# A minibinder for a clostridial HTH IS21-type protein

A proline set within a helix is the most distinctive residue of this site on an HTH IS21-type domain-containing protein from Clostridia. Tyrosines and aliphatic side chains surround it, with arginines nearby. All structures and outcomes here were computed, and none was measured.

Target: MLGMEMHTTIKTLFTKGYNKSSIARMLNIDRKTVRKVLKVLNDKDFIERKERISILDPYKEYIAIQVSKGLSAQRIYQDLKSEMEYSGSYDTVKNMQQKLEEIPLKPLWF

Starting binder: SEEEIEDILYEAIDKLSKEFGSEADKYILVVMKNFSKVYKEYRKKRDPLSFFRKLADILLEEAKEAIKKGYSYKEANKKIQKRLAELIEEQ

The 91-residue binder laid helix 1 against the target's Arg31, Arg35 and Ile55, and helix 2 across its Pro58, Tyr59 and Tyr62. Helix 4 reached the target's Met84. Below, edited residues belong to the binder and the partners they touch to the target.

## Around the target's Ile55 and Pro58

The first mutant was E6F/Y39E. Glu6 in helix 1 and Tyr39 in helix 2 both rested on Ile55, with Glu6 close to the like-charged Glu51. Predicted binding was stronger, and both edits entered the running best. Phe6 packed on Ser54, Glu39 had no steady partner, and the binder's Asp14 and Asp25 gained salt bridges to Arg31 and Arg25. Relief of charge repulsion may have helped, though neither edit was tested alone.

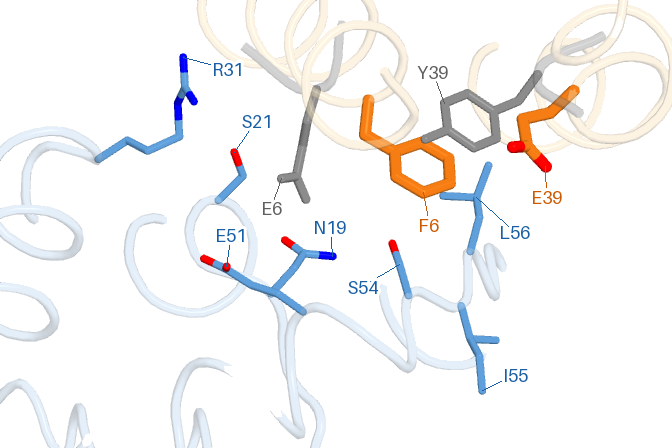
E6F/Y39E near Glu51, Ser54 and Ile55, with old side chains gray, new ones orange and target residues blue. In every panel, a dashed line is a polar contact in that particular model; only those that persist from model to model count as bonds in the text.

L29M/M32F changed the middle of helix 2, where Leu29 lay against Pro58, Tyr59, Tyr62 and Met84, and Met32 against Leu56, Pro58 and Glu61. The mutant ranked far lower and had no reliable binding pose. A longer chain and a rigid ring may have fitted poorly around the proline.

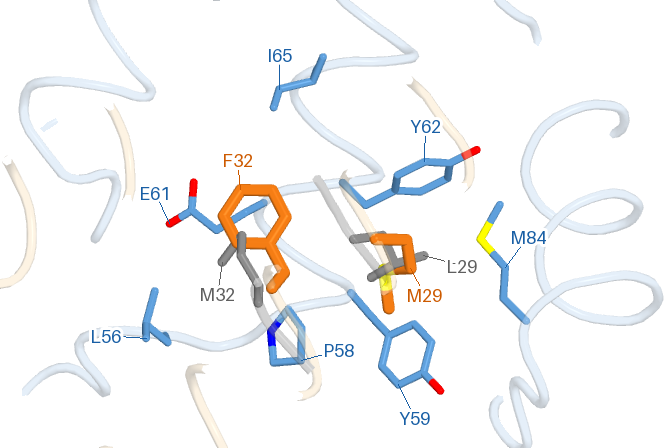
L29M/M32F beside the target's Pro58, Tyr59 and Tyr62.

## The charged and polar margins

In S17G/Y73E, Ser17 of helix 1 had only grazed Arg25, while Tyr73 of helix 4 had covered Glu83, Met84 and Glu85. The predicted loss was large, and the binder could not be placed with confidence. A carboxylate between target glutamates would probably be repelled, and glycine can loosen a helix.

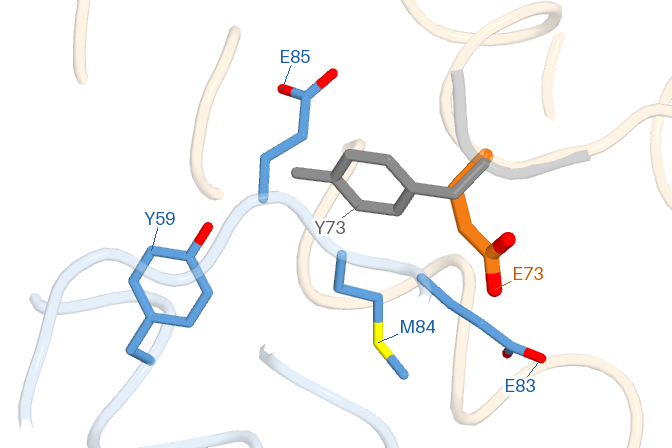
Y73E, laid onto the earlier design's pose, near the target's Glu83, Met84 and Glu85.

F6E/D25N replaced Phe6, which touched Ser54, and Asp25 of helix 2, which paired with Arg25 and Lys69 and hydrogen-bonded to Gln66. The modelled interaction got much weaker, leaving the pose uncertain. Asparagine cannot form salt bridges, and Glu6 may have renewed the repulsion with Glu51.

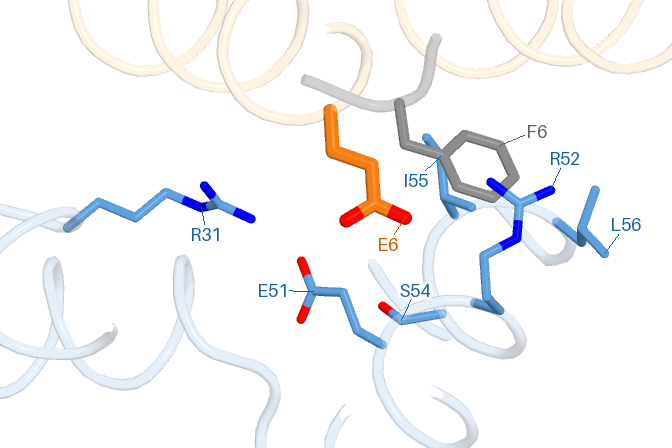
F6E near the target's Glu51, Ser54 and Ile55.

S22T/M32F altered Ser22 of helix 2, hydrogen-bonded to Lys69, along with Met32 on Leu56, Pro58 and Glu61. It ranked far lower, with no dependable pose. Phe32 had now appeared in two large losses, suggesting excess bulk, although threonine could also have contributed.

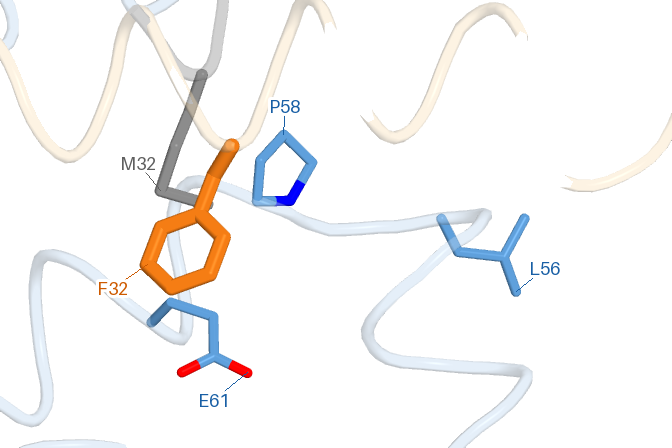
M32F beside the target's Leu56, Pro58 and Glu61.

D25Y/K26F put aromatic rings in place of Asp25, the partner of Arg25, Gln66 and Lys69, and of Lys26, which leaned on Met84. The pair was predicted to weaken binding greatly, and no clear pose emerged. The rings probably suited this charged margin poorly.

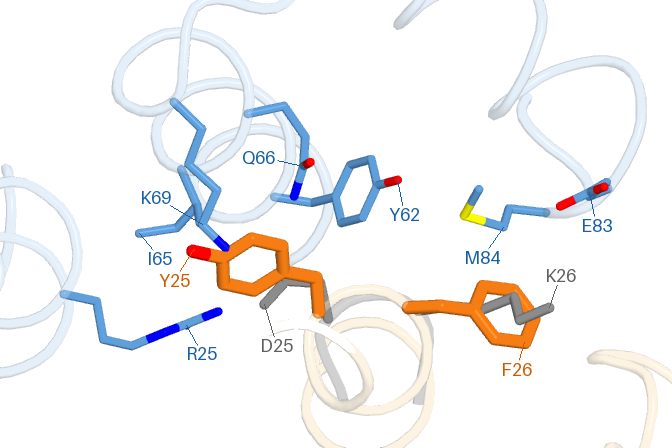
D25Y/K26F, laid onto the earlier design's pose, near the target's Arg25, Gln66, Lys69 and Met84.

## The target's Tyr59 and Met84, and the helix 1 flank

L9M/L29F changed Leu9 of helix 1, which touched Leu56, and Leu29 among Pro58, Tyr59, Tyr62 and Met84. Predicted binding was much weaker. Met9 only brushed Ile55. Phe29 kept leucine's partners, but the binder's Lys26, Lys33 and Tyr73 lost packing on Met84, Tyr59 and Glu83, respectively. The larger ring may have pushed its neighbours away.

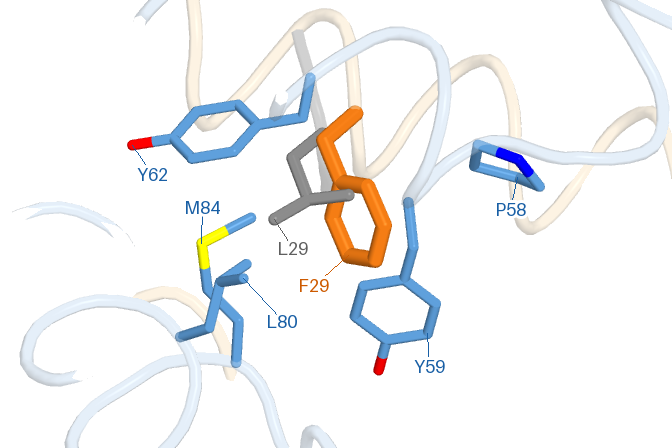
L29F among the target's Pro58, Tyr59, Tyr62 and Met84.

E11D/Y73F shortened Glu11 of helix 1, which scarcely reached Arg31, and removed the hydroxyl from Tyr73 over Glu83, Met84 and Glu85. This brought a large predicted gain, and both edits joined the running best. Asp11 formed a salt bridge with Arg31, the binder's Glu3 gained one with Arg35, and Phe73 kept tyrosine's partners. The shorter acid may have positioned its charge better, and a plain ring may have suited Met84, but their shares could not be separated.

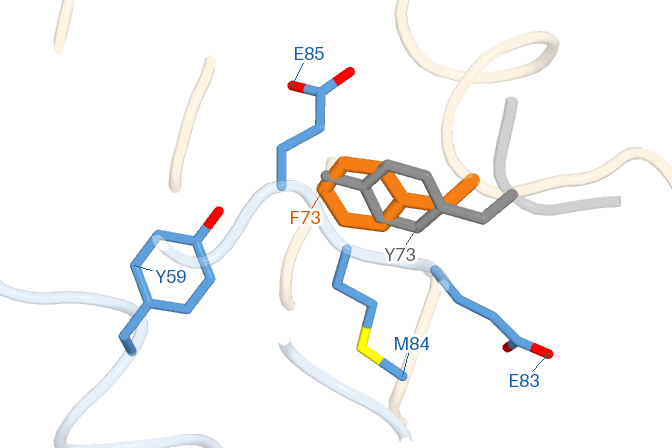
Y73F against the target's Glu83, Met84 and Glu85.

## The salt bridges and neighbouring packing

E3S/D25E changed Glu3 of helix 1, paired with Lys20 and Arg35, and Asp25, which met Arg25, Tyr62, Gln66 and Lys69. The mutant ranked far lower. Ser3 merely touched Glu48. Glu25 kept Gln66 and Lys69 but traded Arg25 and Tyr62 for Ile65 and Phe110, while the binder's Asp7 approached the like-charged Glu51. The interface seemed to have shifted, with new packing failing to compensate for lost salt bridges.

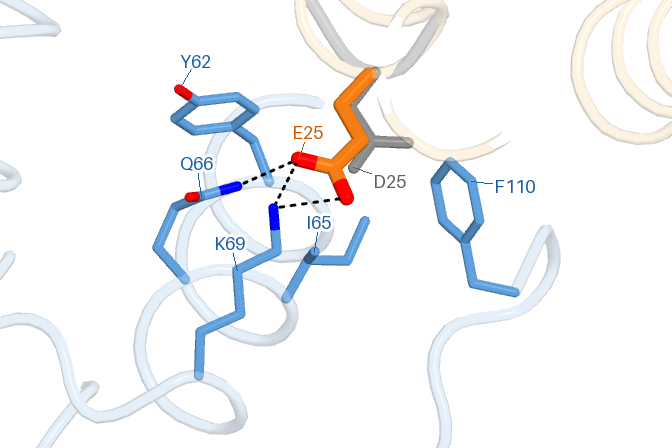
D25E near the target's Ile65, Gln66, Lys69 and Phe110, with the old binder laid onto the new pose.

In E2D/K33P, Glu2 of helix 1 had paired with Arg52 near Glu48. Lys33 of helix 2 had packed on Pro58 and Tyr59, hydrogen-bonded to Tyr59 and paired with Glu85. The modelled interaction got far weaker, with no trustworthy pose. Proline lacks lysine's reach and charge, and probably distorted the helix.

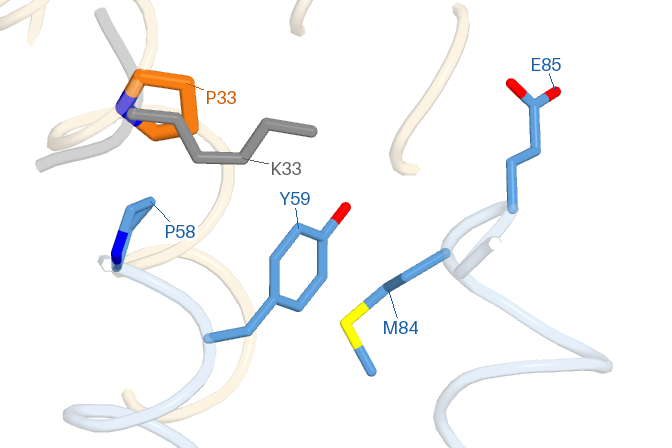
K33P beside the target's Pro58, Tyr59 and Glu85.

D11T/F73I replaced Asp11, paired with Arg31, and Phe73, spread over Glu83, Met84 and Glu85. A large predicted loss followed, and the placement was uncertain. Threonine has no charge to offer arginine, and branched isoleucine may have covered the loop less well than a flat ring.

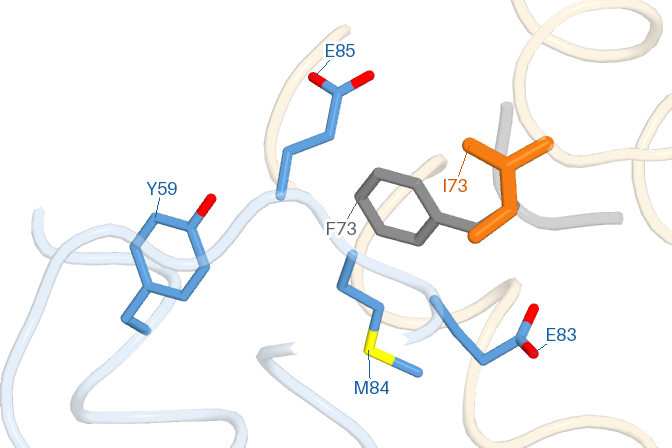
F73I near the target's Glu83, Met84 and Glu85.

D11E/I13V lengthened Asp11, the partner of Arg31, and trimmed Ile13 of helix 1, which lightly touched Ser21 and Arg25. Predicted binding was much weaker. Glu11 again only grazed Arg31, the binder's Tyr10 lost packing on Glu51, and Val13 kept the same faint contacts. This supported a preference for aspartate at 11, although valine might have disturbed the binder's own packing.

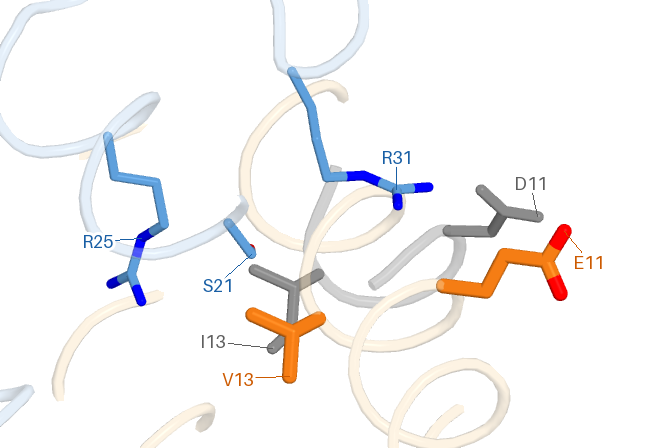
D11E/I13V near the target's Ser21, Arg25 and Arg31.

E3H/M32V changed Glu3, paired with Lys20 and Arg35, and Met32, now resting on Ile55 and Pro58. It ranked far lower. His3 touched Glu48 and made no salt bridge, while Val32 kept methionine's partners. The missing charge was a plausible cause, as was valine's poorer fit in a helix.

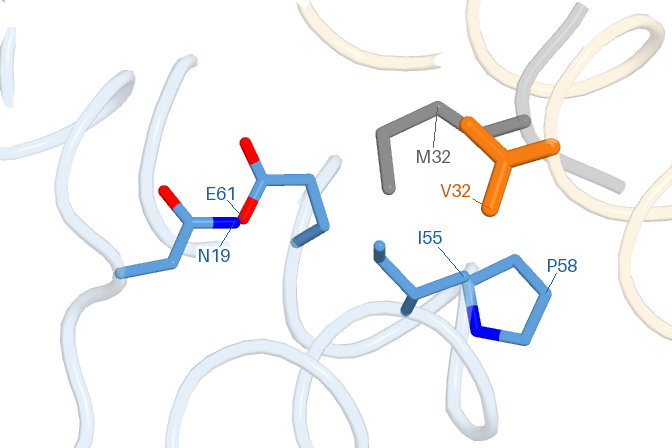
M32V beside the target's Ile55 and Pro58.

E3L/L29Q took Glu3 from Lys20 and Arg35, and Leu29 from Pro58, Tyr59, Tyr62 and Met84. The edits were predicted to weaken binding sharply, and no credible pose remained. Each probably mismatched its surroundings, with a nonpolar chain facing positive charges and an amide facing a hydrophobic patch.

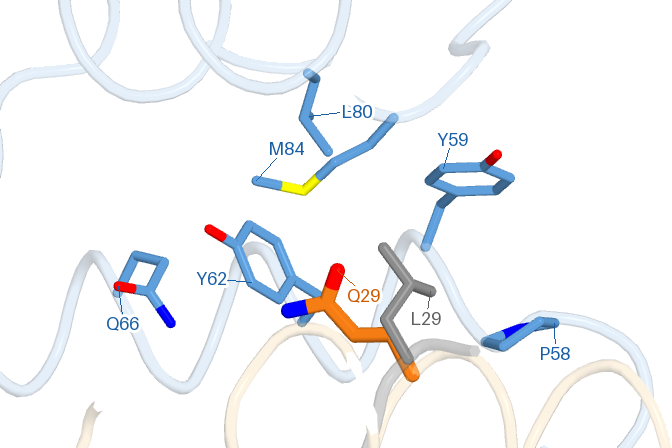
L29Q, laid onto the earlier design's pose, among the target's Pro58, Tyr59, Tyr62 and Met84.

## The start of helix 1 and the Met84 region of the target

E2D/F73Y shortened Glu2, paired with Arg52, and returned the hydroxyl to Phe73 over Glu83, Met84 and Glu85. The predicted loss was large. Asp2 held no steady contact, perhaps being too short, and the binder's Glu3 lost its bridge to Arg35. Tyr73 touched the same residues as phenylalanine, so the contacts did not explain any cost of the hydroxyl.

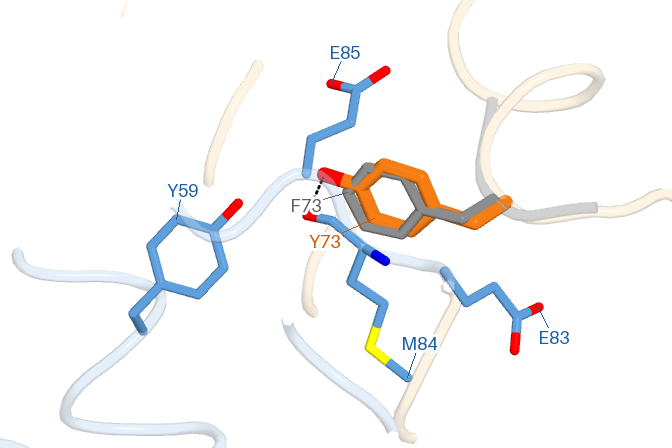
F73Y against the target's Glu83, Met84 and Glu85.

F6E/F73Y reverted Phe6, now packed on Glu51, Arg52 and Ile55, and Phe73 on Glu83, Met84 and Glu85. The modelled interaction got much weaker. Tyr73 kept its partners, but Glu6 again sat near Glu51, and the binder's Tyr10 lost its hydrogen bond and packing there. Repulsion was a likely contributor, though both large losses on this running best that restored Tyr73 also cast suspicion on its hydroxyl.

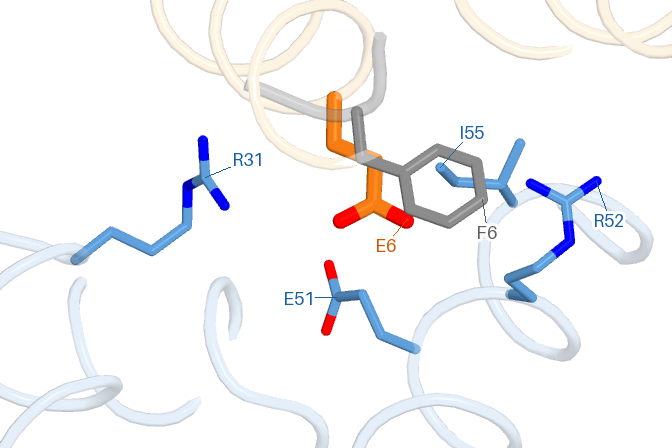
F6E beside the target's Glu51, Arg52 and Ile55.

E3K/L29I reversed the charge of Glu3, paired with Lys20 and Arg35, and moved the branch of Leu29 among Pro58, Tyr59, Tyr62 and Met84. The mutant ranked lower. Lys3 faced Arg35 and was probably repelled, while Ile29 kept leucine's partners. The binder's Ile28 lost contact with Arg25, and its Glu39 gained a salt bridge to Arg52.

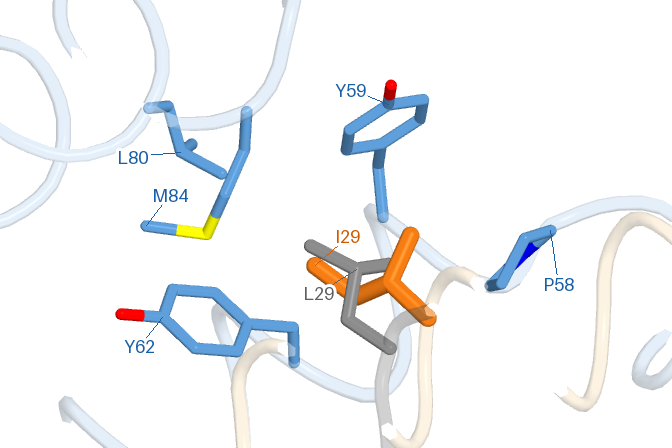
L29I among the target's Pro58, Tyr59, Tyr62 and Met84.

## What the target wants from a binder

The best design overall carried E6F/E11D/Y39E/Y73F. It ranked far higher than the start, and its predicted interface was confident.

Final binder: SEEEIFDILYDAIDKLSKEFGSEADKYILVVMKNFSKVEKEYRKKRDPLSFFRKLADILLEEAKEAIKKGYSFKEANKKIQKRLAELIEEQ

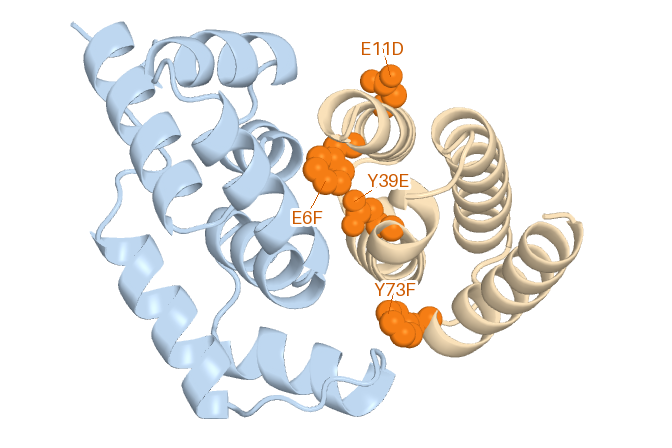
The whole final complex, with the target pale blue, the binder pale orange and side chains that differ from the start as orange spheres.

Because edits always came in pairs, preferences at single positions remained inferences. The predictions favored acids along helix 1: Glu2 for the target's Arg52, Glu3 for its Lys20 and Arg35, and Asp7, Asp11 and Asp14 around its Arg31. Near the target's Glu51 and Ile55, they favored the binder's aromatic Phe6 and Tyr10.

On helix 2, they favored Asp25 between the target's Arg25 and Lys69, medium-sized nonpolar Leu29 and Met32 around its Pro58, and Lys33 reaching its Tyr59 and Glu85. On helix 4, they favored phenylalanine at 73 over the target's Met84.

The predictions argued against acids at binder positions 6 and 73, loss of negative charge at 3, 11 or 25, rings at 29 or 32, and proline at 33. Even swaps between aspartate and glutamate accompanied large predicted changes, so reach appeared to matter as well as charge.